Scientist: What is the target, and where does the binder sit on it?

Colleague: It is ATP--cob(I)alamin adenosyltransferase. The binder, a 124-residue nanobody, is modelled against a largely hydrophobic site formed by helices, with some strands and loops. Every structure and binding effect we discuss is predicted by computation rather than measured.

Scientist: Here is the target: MSMNSTDFPLVWMSLTQEPGHDHEKDFAEFEANLRRGQPFVLLTDTAPAENHEHPPEERKRTALWMKKHKAELQNLVLGMILIETNQAKRLGFKAFSVVFAKFWGYPLFLAASREQAIQMARELLSKKGEST

And the starting binder: QVQLVESGGGLVQAGGSLRLSCAASGFTHPFHVQAWFRRAPGKEREFVAAINWFGSSTYYTDSVKGRFTISRDHAKNTVSLQMNSLRPEDTAVYYCARYDFDLFGRFDSGKSYWGQGTRVTVSA

Structure prediction before any mutation:
């Protein structure tokens, strides 16, 4: 996975999986976006199945990272918009969206297309600006 | 090859307790949330409780807070739901679910799993 902040506050997360990908770069880029101190939106596609195995110590490190950054995630990440073109799969995600925000600190939204995802992201950003 | 199996359902009087268990087998993915959902007759499934892959965070729907406790046993690869002070409104089929993620919570559409359910009946 790689994070593209070129269009900040629209932050795209790549679906590309690379064997041996260095997740430390992913954490560093996310932290850089948090340090901007401005609200932003994560956008990503559903990928075909990926079965990248993670060492057990990575599970603990990820949980601690999320705990460390909980307030920033809750305040700055307005949501993750998951682009899923398959209508049946979008319906199947419905129950999960309630749970997602409780663990990640930001809500999960589903879009049928890139165009819809961008429009949803702009709406989220517009609403945050109004609440200042 | 992957499987979630619920157990521990049954009939209990109001004010009583039950402990549900969800045994997971065949899973290798490290990042996941396990959850309990329930479905009362004629209603949609609703979220009850969830626990993260490490056991460090738990969440409950408001109607069960203080009565239900979700926990995990890493050695047995099980997630349990201790249900105390049961009410007739808790009558439902309870489902164990698991949602696998990549880093930062991207959901893979092929990585959600459900058990067959276990029935809980709470009599007045």
């Amino acid at each position: 996975m790689s994070m593209n902040s070129t269009d900040f506050p629209l932050v795209w997360m790549s679906l590309t999986q690379e064997p041996g990908h260095d997740h430390e770069k992913d954490f560093a880029e996310f932290e850089a976006n948090l340090r901007r101190g401005q609200p932003f939106v994560l956008l990503t596609d559903t990928a075909p199945a990926e079965n990248h195995e993670h060492p057990p110590e990575e599970r603990k490190r990820t949980a601690l990272w999320m705990k460390k950054h909980k307030a920033e995630l809750q305040n700055l990440v307005l949501g993750m918009i998951l682009i899923e073109t398959n209508q049946a799969k979008r319906l199947g995600f419905k129950a999960f969206s309630v749970v997602f925000a409780k663990f990640w600190g930001y809500p999960l939204f589903l879009a049928a297309s890139r165009e819809q995802a961008i429009q949803m992201a702009r709406e989220l950003l517009s609403k945050k600006g109004e609440s200042t | 090859q992957v499987q979630l199996v619920e157990s521990g359902g049954g009939l209990v009087q109001a004010g009583g307790s039950l402990r549900l268990s969800c045994a997971a087998s065949g899973f290798t993915h490290p990042f996941h949330v396990q959850a309990w959902f329930r479905r009362a007759p004629g209603k949609e499934r609703e979220f009850v409780a969830a626990i993260n892959w490490f056991g460090s965070s738990t969440y409950y729907t408001d109607s069960v807070k203080g009565r239900f406790t979700i926990s995990r046993d890493h050695a047995k690869n099980t997630v349990s739901l201790q249900m105390n002070s049961l009410r007739p409104e808790d009558t439902a089929v309870y489902y164990c679910a698991r949602y696998d993620f990549d880093l930062f919570g991207r959901f893979d559409s092929g990585k959600s799993y459900w058990g067959q359910g276990t029935r809980v009946t709470v009599s007045a």

How do they meet?

Colleague: We number sequentially along each chain, without an antibody scheme. The binder's CDR1 lies against target H54 and R59, much of CDR2 gathers around target F103, and CDR3 reaches target aromatics including F27, F30, F93 and F96. Each step is compared with the reference, meaning the best design so far.

Scientist: Would A50F+S109W leave the binder holding the target any differently from the start?

Colleague: Yes, more weakly, by prediction. In the reference, A50 in CDR2 touches target F103, and S109 in CDR3 touches target F93. Both edits replace a small side chain with a bulky aromatic, so crowding is plausible. However, the variant has no reliable pose, and neither edit can be blamed alone.

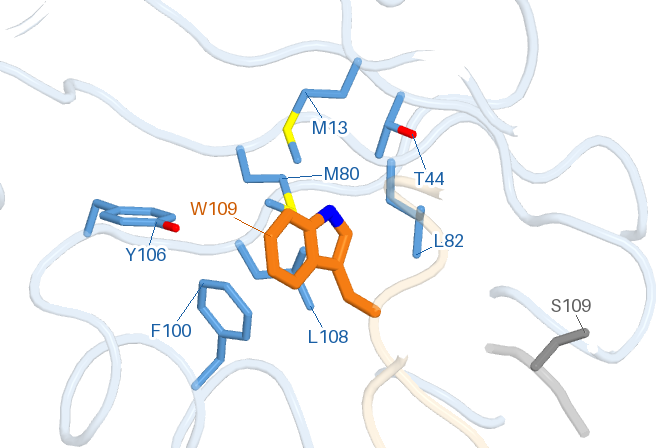
S109W laid onto the earlier pose, with the old side chain gray, the new one orange, and target residues including L82, F100 and Y106 blue. Here and below, any dashes link polar atoms that lie close in one sampled model; the text goes by what most predictions agree on, which may be fewer bonds.

Scientist: If we introduce G105S, should we expect an improvement?

Colleague: No, expect a decline. G105 in CDR3 only grazes target M80, F100 and W104, and the serine variant cannot be placed with confidence. Glycine may allow a backbone turn or a close approach that a side chain hinders.

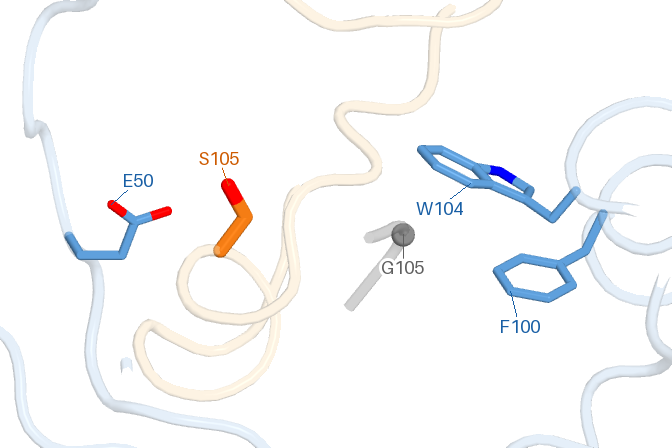
G105S laid onto the earlier pose, with target E50, F100 and W104.

Scientist: I'm thinking about F104Y. Is it worth it?

Colleague: Probably not; binding is predicted to fall. F104 in CDR3 nestles among target M1, M13, D26, F27, F30 and W65, and its backbone hydrogen-bonds to target Y106. The variant's pose is uncertain, but tyrosine's hydroxyl could be costly to bury in this mostly oily pocket.

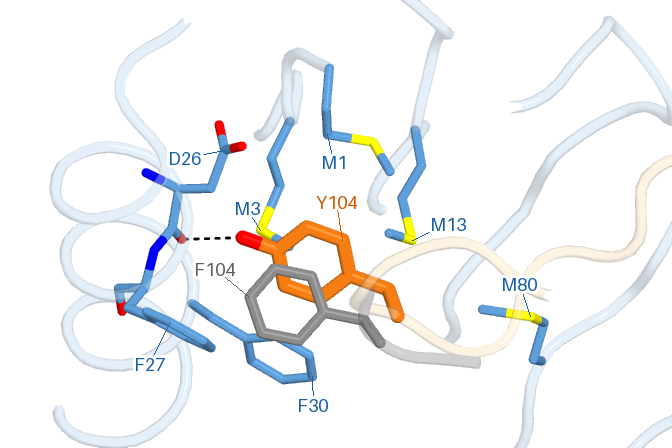
F104Y with target residues including M13, F27 and F30.

Scientist: Does D100N+F107P reduce the binder's hold?

Colleague: No, the predicted hold becomes firmer, and this is the new reference. Both edits are in CDR3, where position 100 has no steady target contact before or after. F107 rests on target L82, F93 and F96; proline keeps L82 and F93 and adds a backbone hydrogen bond with target A47.

Binder S109 leaves target F93 and bonds to the backbone of target A47 and A49, while binder D102 no longer sits near the like charge of target E50. Proline may reshape the loop, and asparagine removes a negative charge, but their contributions cannot be separated.

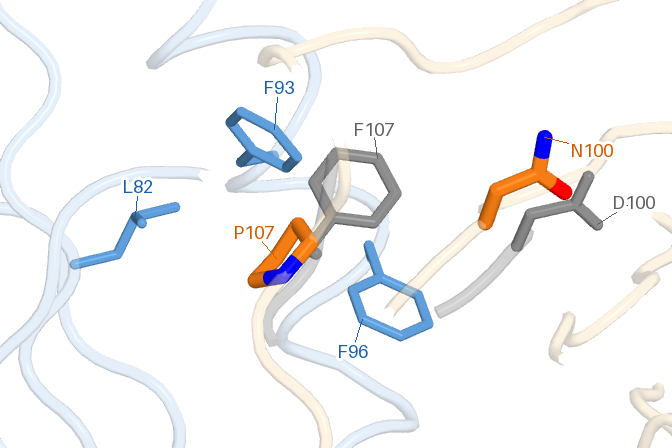
D100N+F107P with target L82, F93 and F96.

Scientist: Tell me whether K111S raises, lowers or preserves binding.

Colleague: It is predicted to preserve it, so the reference stays. K111 in CDR3 skims target F93, and serine sits more closely against that ring. Neither the lysine's charge nor the closer contact seems to matter much.

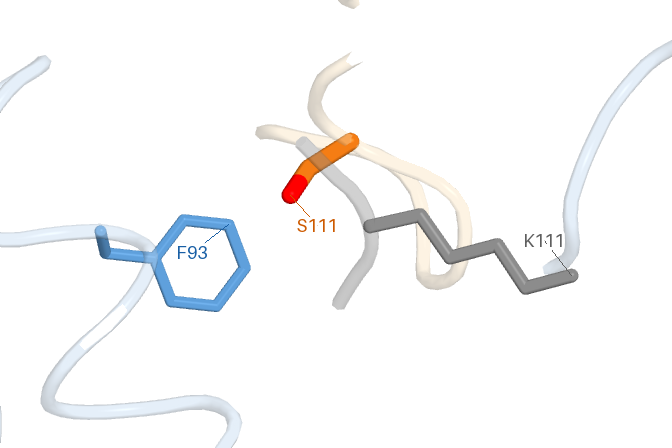
K111S with target F93.

Scientist: Is the binder improved by F104M?

Colleague: It appears not; computed binding is about the same, and we keep phenylalanine. Methionine retains target M1, D26, F27 and F30 and picks up M13, though it lacks the W65 contact and the backbone bond to Y106. A long, flexible, nonpolar side chain can apparently substitute for the ring.

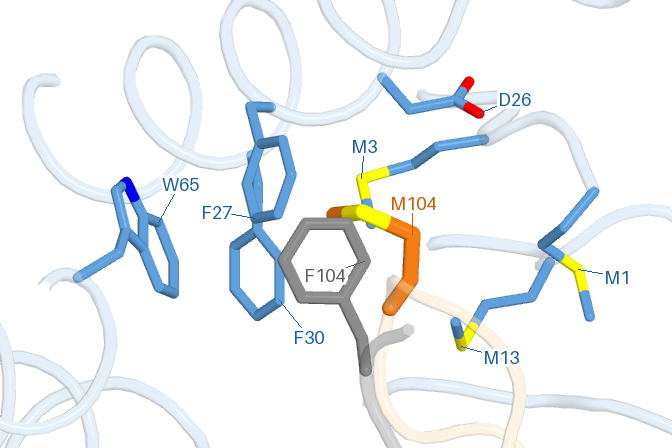
F104M with target residues including M13, F27, F30 and W65.

Scientist: Would F101H bind any differently from the reference?

Colleague: Yes, more strongly in the prediction, so it is carried forward. F101 in CDR3 presses on target F96 and W104, whereas histidine only brushes W104. Meanwhile, binder F37 and A97 gain contact with target F96, and binder Y99 with target F93. The backbone bonds to target A47 and A49 disappear. Perhaps the smaller, more polar ring lets its neighbours settle against the helix, outweighing that loss.

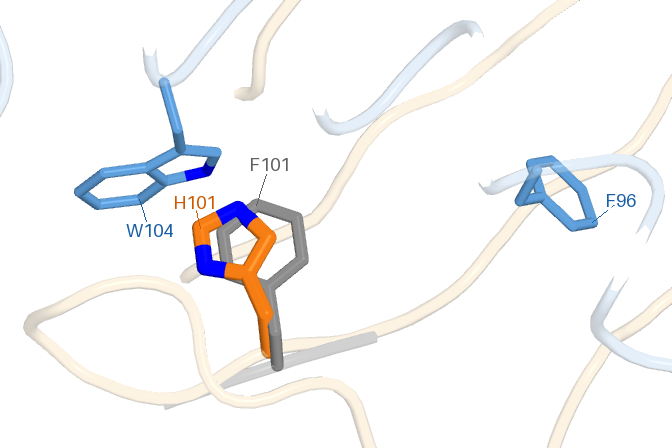
F101H with target F96 and W104.

Scientist: Should we expect F104V to improve things?

Colleague: No, expect a steep decline. Phenylalanine reaches target M1, D26, F27, F30 and W65, while the valine variant has no dependable pose. Valine is nonpolar too, but it is short and branches next to the backbone, so it probably cannot fill the pocket.

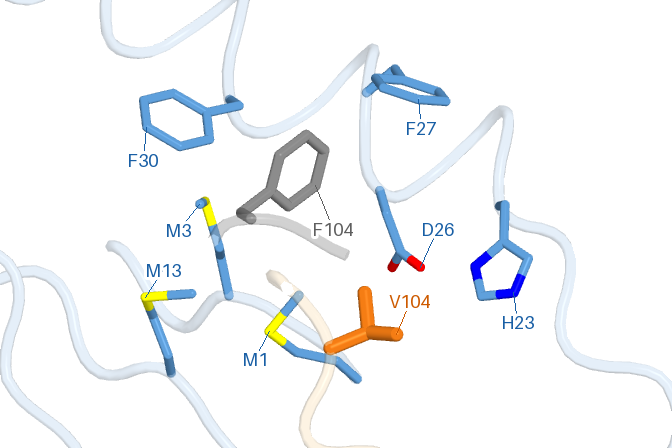
F104V laid onto the earlier pose, with target residues including D26, F27 and F30.

Scientist: What about T28E+F104T? Worth making?

Colleague: Probably not; predicted binding falls sharply. T28 in CDR1 lightly touches target N51, H52 and E53, and F104 occupies its pocket. The new contacts are too uncertain to describe. Threonine is shaped like valine and more polar, so a poorly filled pocket is plausible, although the glutamate may also contribute.

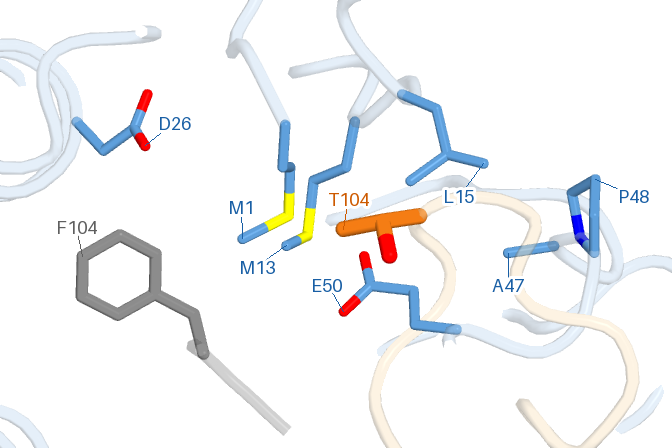
F104T laid onto the earlier pose, with target residues including M13, L15 and D26.

Scientist: Does R106S loosen the hold on the target?

Colleague: Yes, the modelled hold is greatly reduced. R106 in CDR3 lies along target S14, L15, T44 and M80, hydrogen-bonding to T44 and the backbone of M13. Serine instead touches only target H54. The whole pose shifts, and binder W53 loses its bond to the backbone of target R59. Arginine's reach and hydrogen-bonding tip seem to anchor the loop.

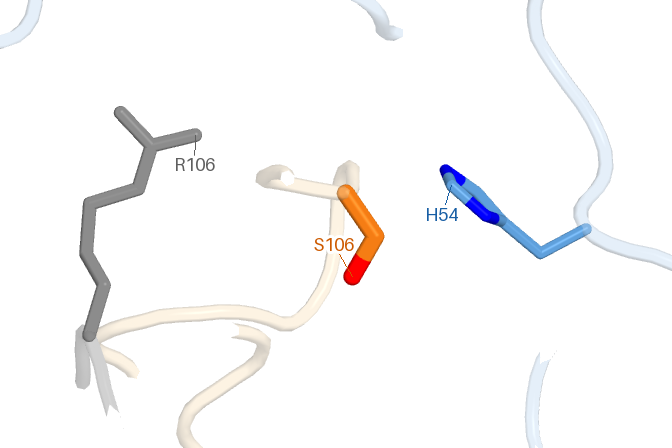
R106S with target H54, the old binder laid onto the new pose.

Scientist: Does L103P raise, lower or preserve binding?

Colleague: It lowers predicted binding by a wide margin. L103 in CDR3 contacts target H23, D26, F27 and T62. Proline meets target F30, W65 and M66 in a shifted pose, with binder W53 parting from target R59. Losing leucine's reach while constraining the backbone may disturb the fit more than the new contacts can repay.

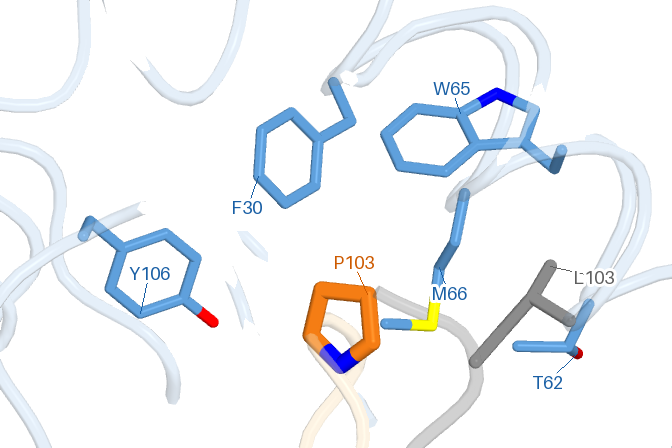
L103P with target residues including F30, W65 and M66, the old binder laid onto the new pose.

Scientist: Does Y59E make a better binder?

Colleague: Apparently not; expected binding hardly changes, and the reference stands. Y59 in CDR2 rests against target K102 and F103 and hydrogen-bonds to target K70 and the K102 backbone. Glutamate keeps the packing without those bonds. They may be worth little, or its negative charge near the lysines may compensate.

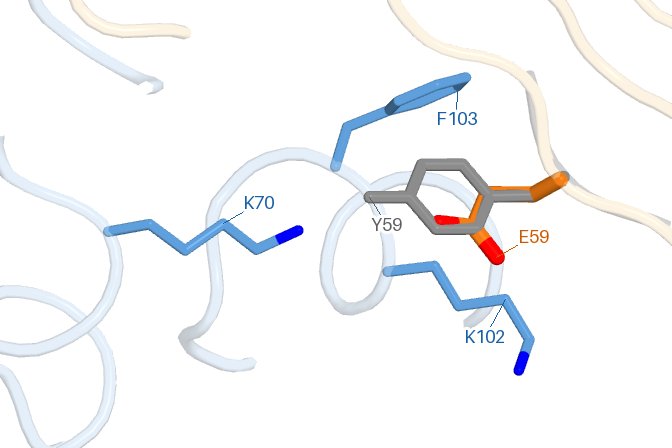
Y59E with target K70, K102 and F103.

Scientist: Would F31L change how the binder holds the target?

Colleague: Yes, it is predicted to bind more strongly, and it becomes the reference. F31 in CDR1 contacts target H54, R59 and T62, while leucine scarcely reaches T62. Elsewhere, binder Y59 gains target V99, binder F104 gains target M13, and binder S112 gains target F93. There are losses too, including binder W53's bond to target R59. Less bulk may let the rest seat better, though the local contacts alone do not explain the gain.

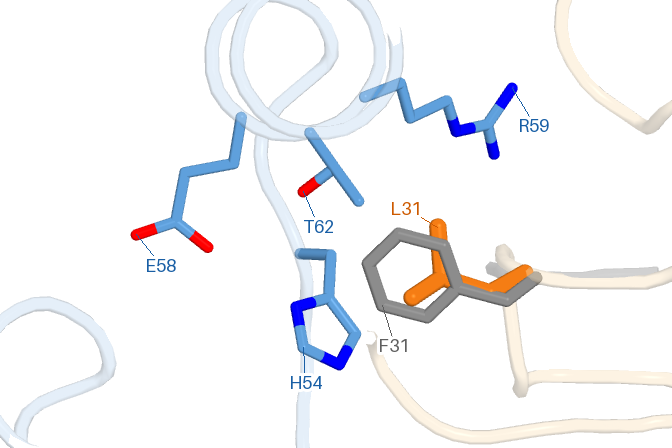
F31L with target H54, E58, R59 and T62.

Scientist: If we put G105S into this reference, should we expect improvement?

Colleague: No, expect a large decline. Glycine still makes only glancing contact with target M80, F100 and W104, and serine again yields no trustworthy pose. A loss in both backgrounds suggests that the loop needs glycine's small size or backbone freedom.

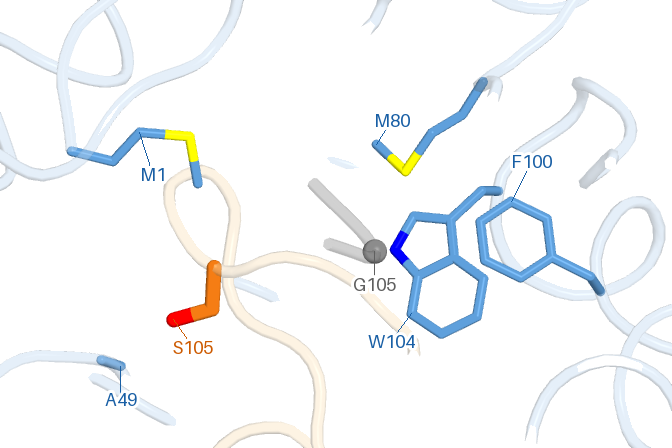
G105S laid onto the earlier pose, with target residues including M80, F100 and W104.

Scientist: Is D108P worth a try?

Colleague: Probably not; a large drop in binding is predicted. D108 in CDR3 touches target A49 and hydrogen-bonds to target H52. Proline keeps the A49 contact but loses the bond. Binder L103 also moves from target F27 toward H54 and E58, and binder V33 loses target F96. The missing bond and a stiffer backbone could both be responsible.

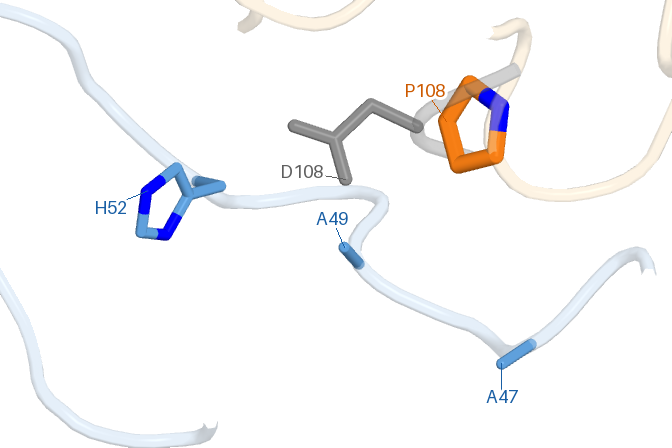
D108P with target A47, A49 and H52.

Scientist: Does G105L+R106L weaken the hold?

Colleague: Yes, severely, according to the prediction. G105 lies close to target M80, F100 and W104. In this reference, R106 hydrogen-bonds to target T44 and the D45 backbone, and forms a salt bridge with D45. The variant cannot be reliably positioned. Leucine adds bulk at 105 and cannot supply those polar bonds at 106, so either edit or both could explain it.

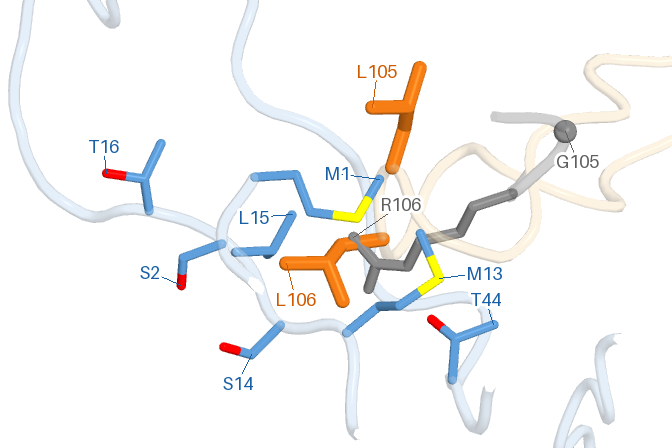
G105L+R106L laid onto the earlier pose, with target residues including M13, L15 and T44.

Scientist: Which variant ranks highest overall?

Colleague: The one carrying F31L+D100N+F101H+F107P. Its predicted binding is far better than the start's, with moderate confidence in the modelled interface.

Its sequence is: QVQLVESGGGLVQAGGSLRLSCAASGFTHPLHVQAWFRRAPGKEREFVAAINWFGSSTYYTDSVKGRFTISRDHAKNTVSLQMNSLRPEDTAVYYCARYNHDLFGRPDSGKSYWGQGTRVTVSA

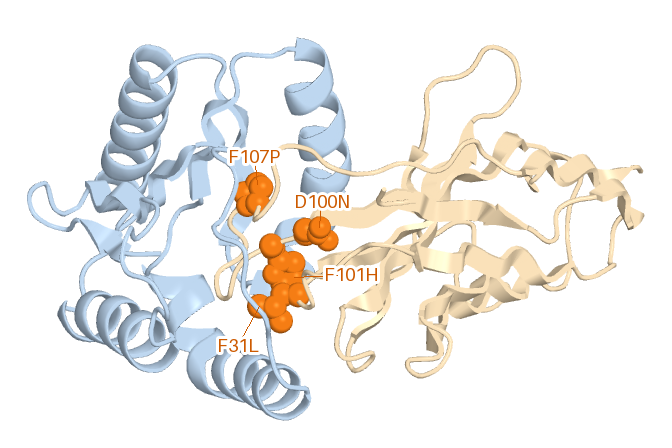
The whole final complex, with the target pale blue, the binder pale orange and the side chains that differ from the start as orange spheres.

Scientist: So what does this target want from a binder?

Colleague: The predictions favor an interface built around CDR3. Leucine suits 103, against target H23, F27 and T62. Position 104 wants a large nonpolar side chain, phenylalanine or methionine, for the pocket at target F27 and F30. Glycine is favored at 105, arginine at 106 for target T44 and D45, and aspartate at 108 for target H52. Proline at 107 is favored together with asparagine at 100.

Around that core, binder V33, F37, F47, A50, Y99 and W114 cover the hydrophobic stretch from target F93 to W104. Leucine at 31 and histidine at 101 are preferred to phenylalanine despite touching less, while 59 tolerates glutamate and 111 serine.

The predictions argue against short, branched or hydroxyl-bearing side chains at 104, a side chain at 105, shortening R106, proline at 103 or 108, and bulky aromatics placed together at 50 and 109.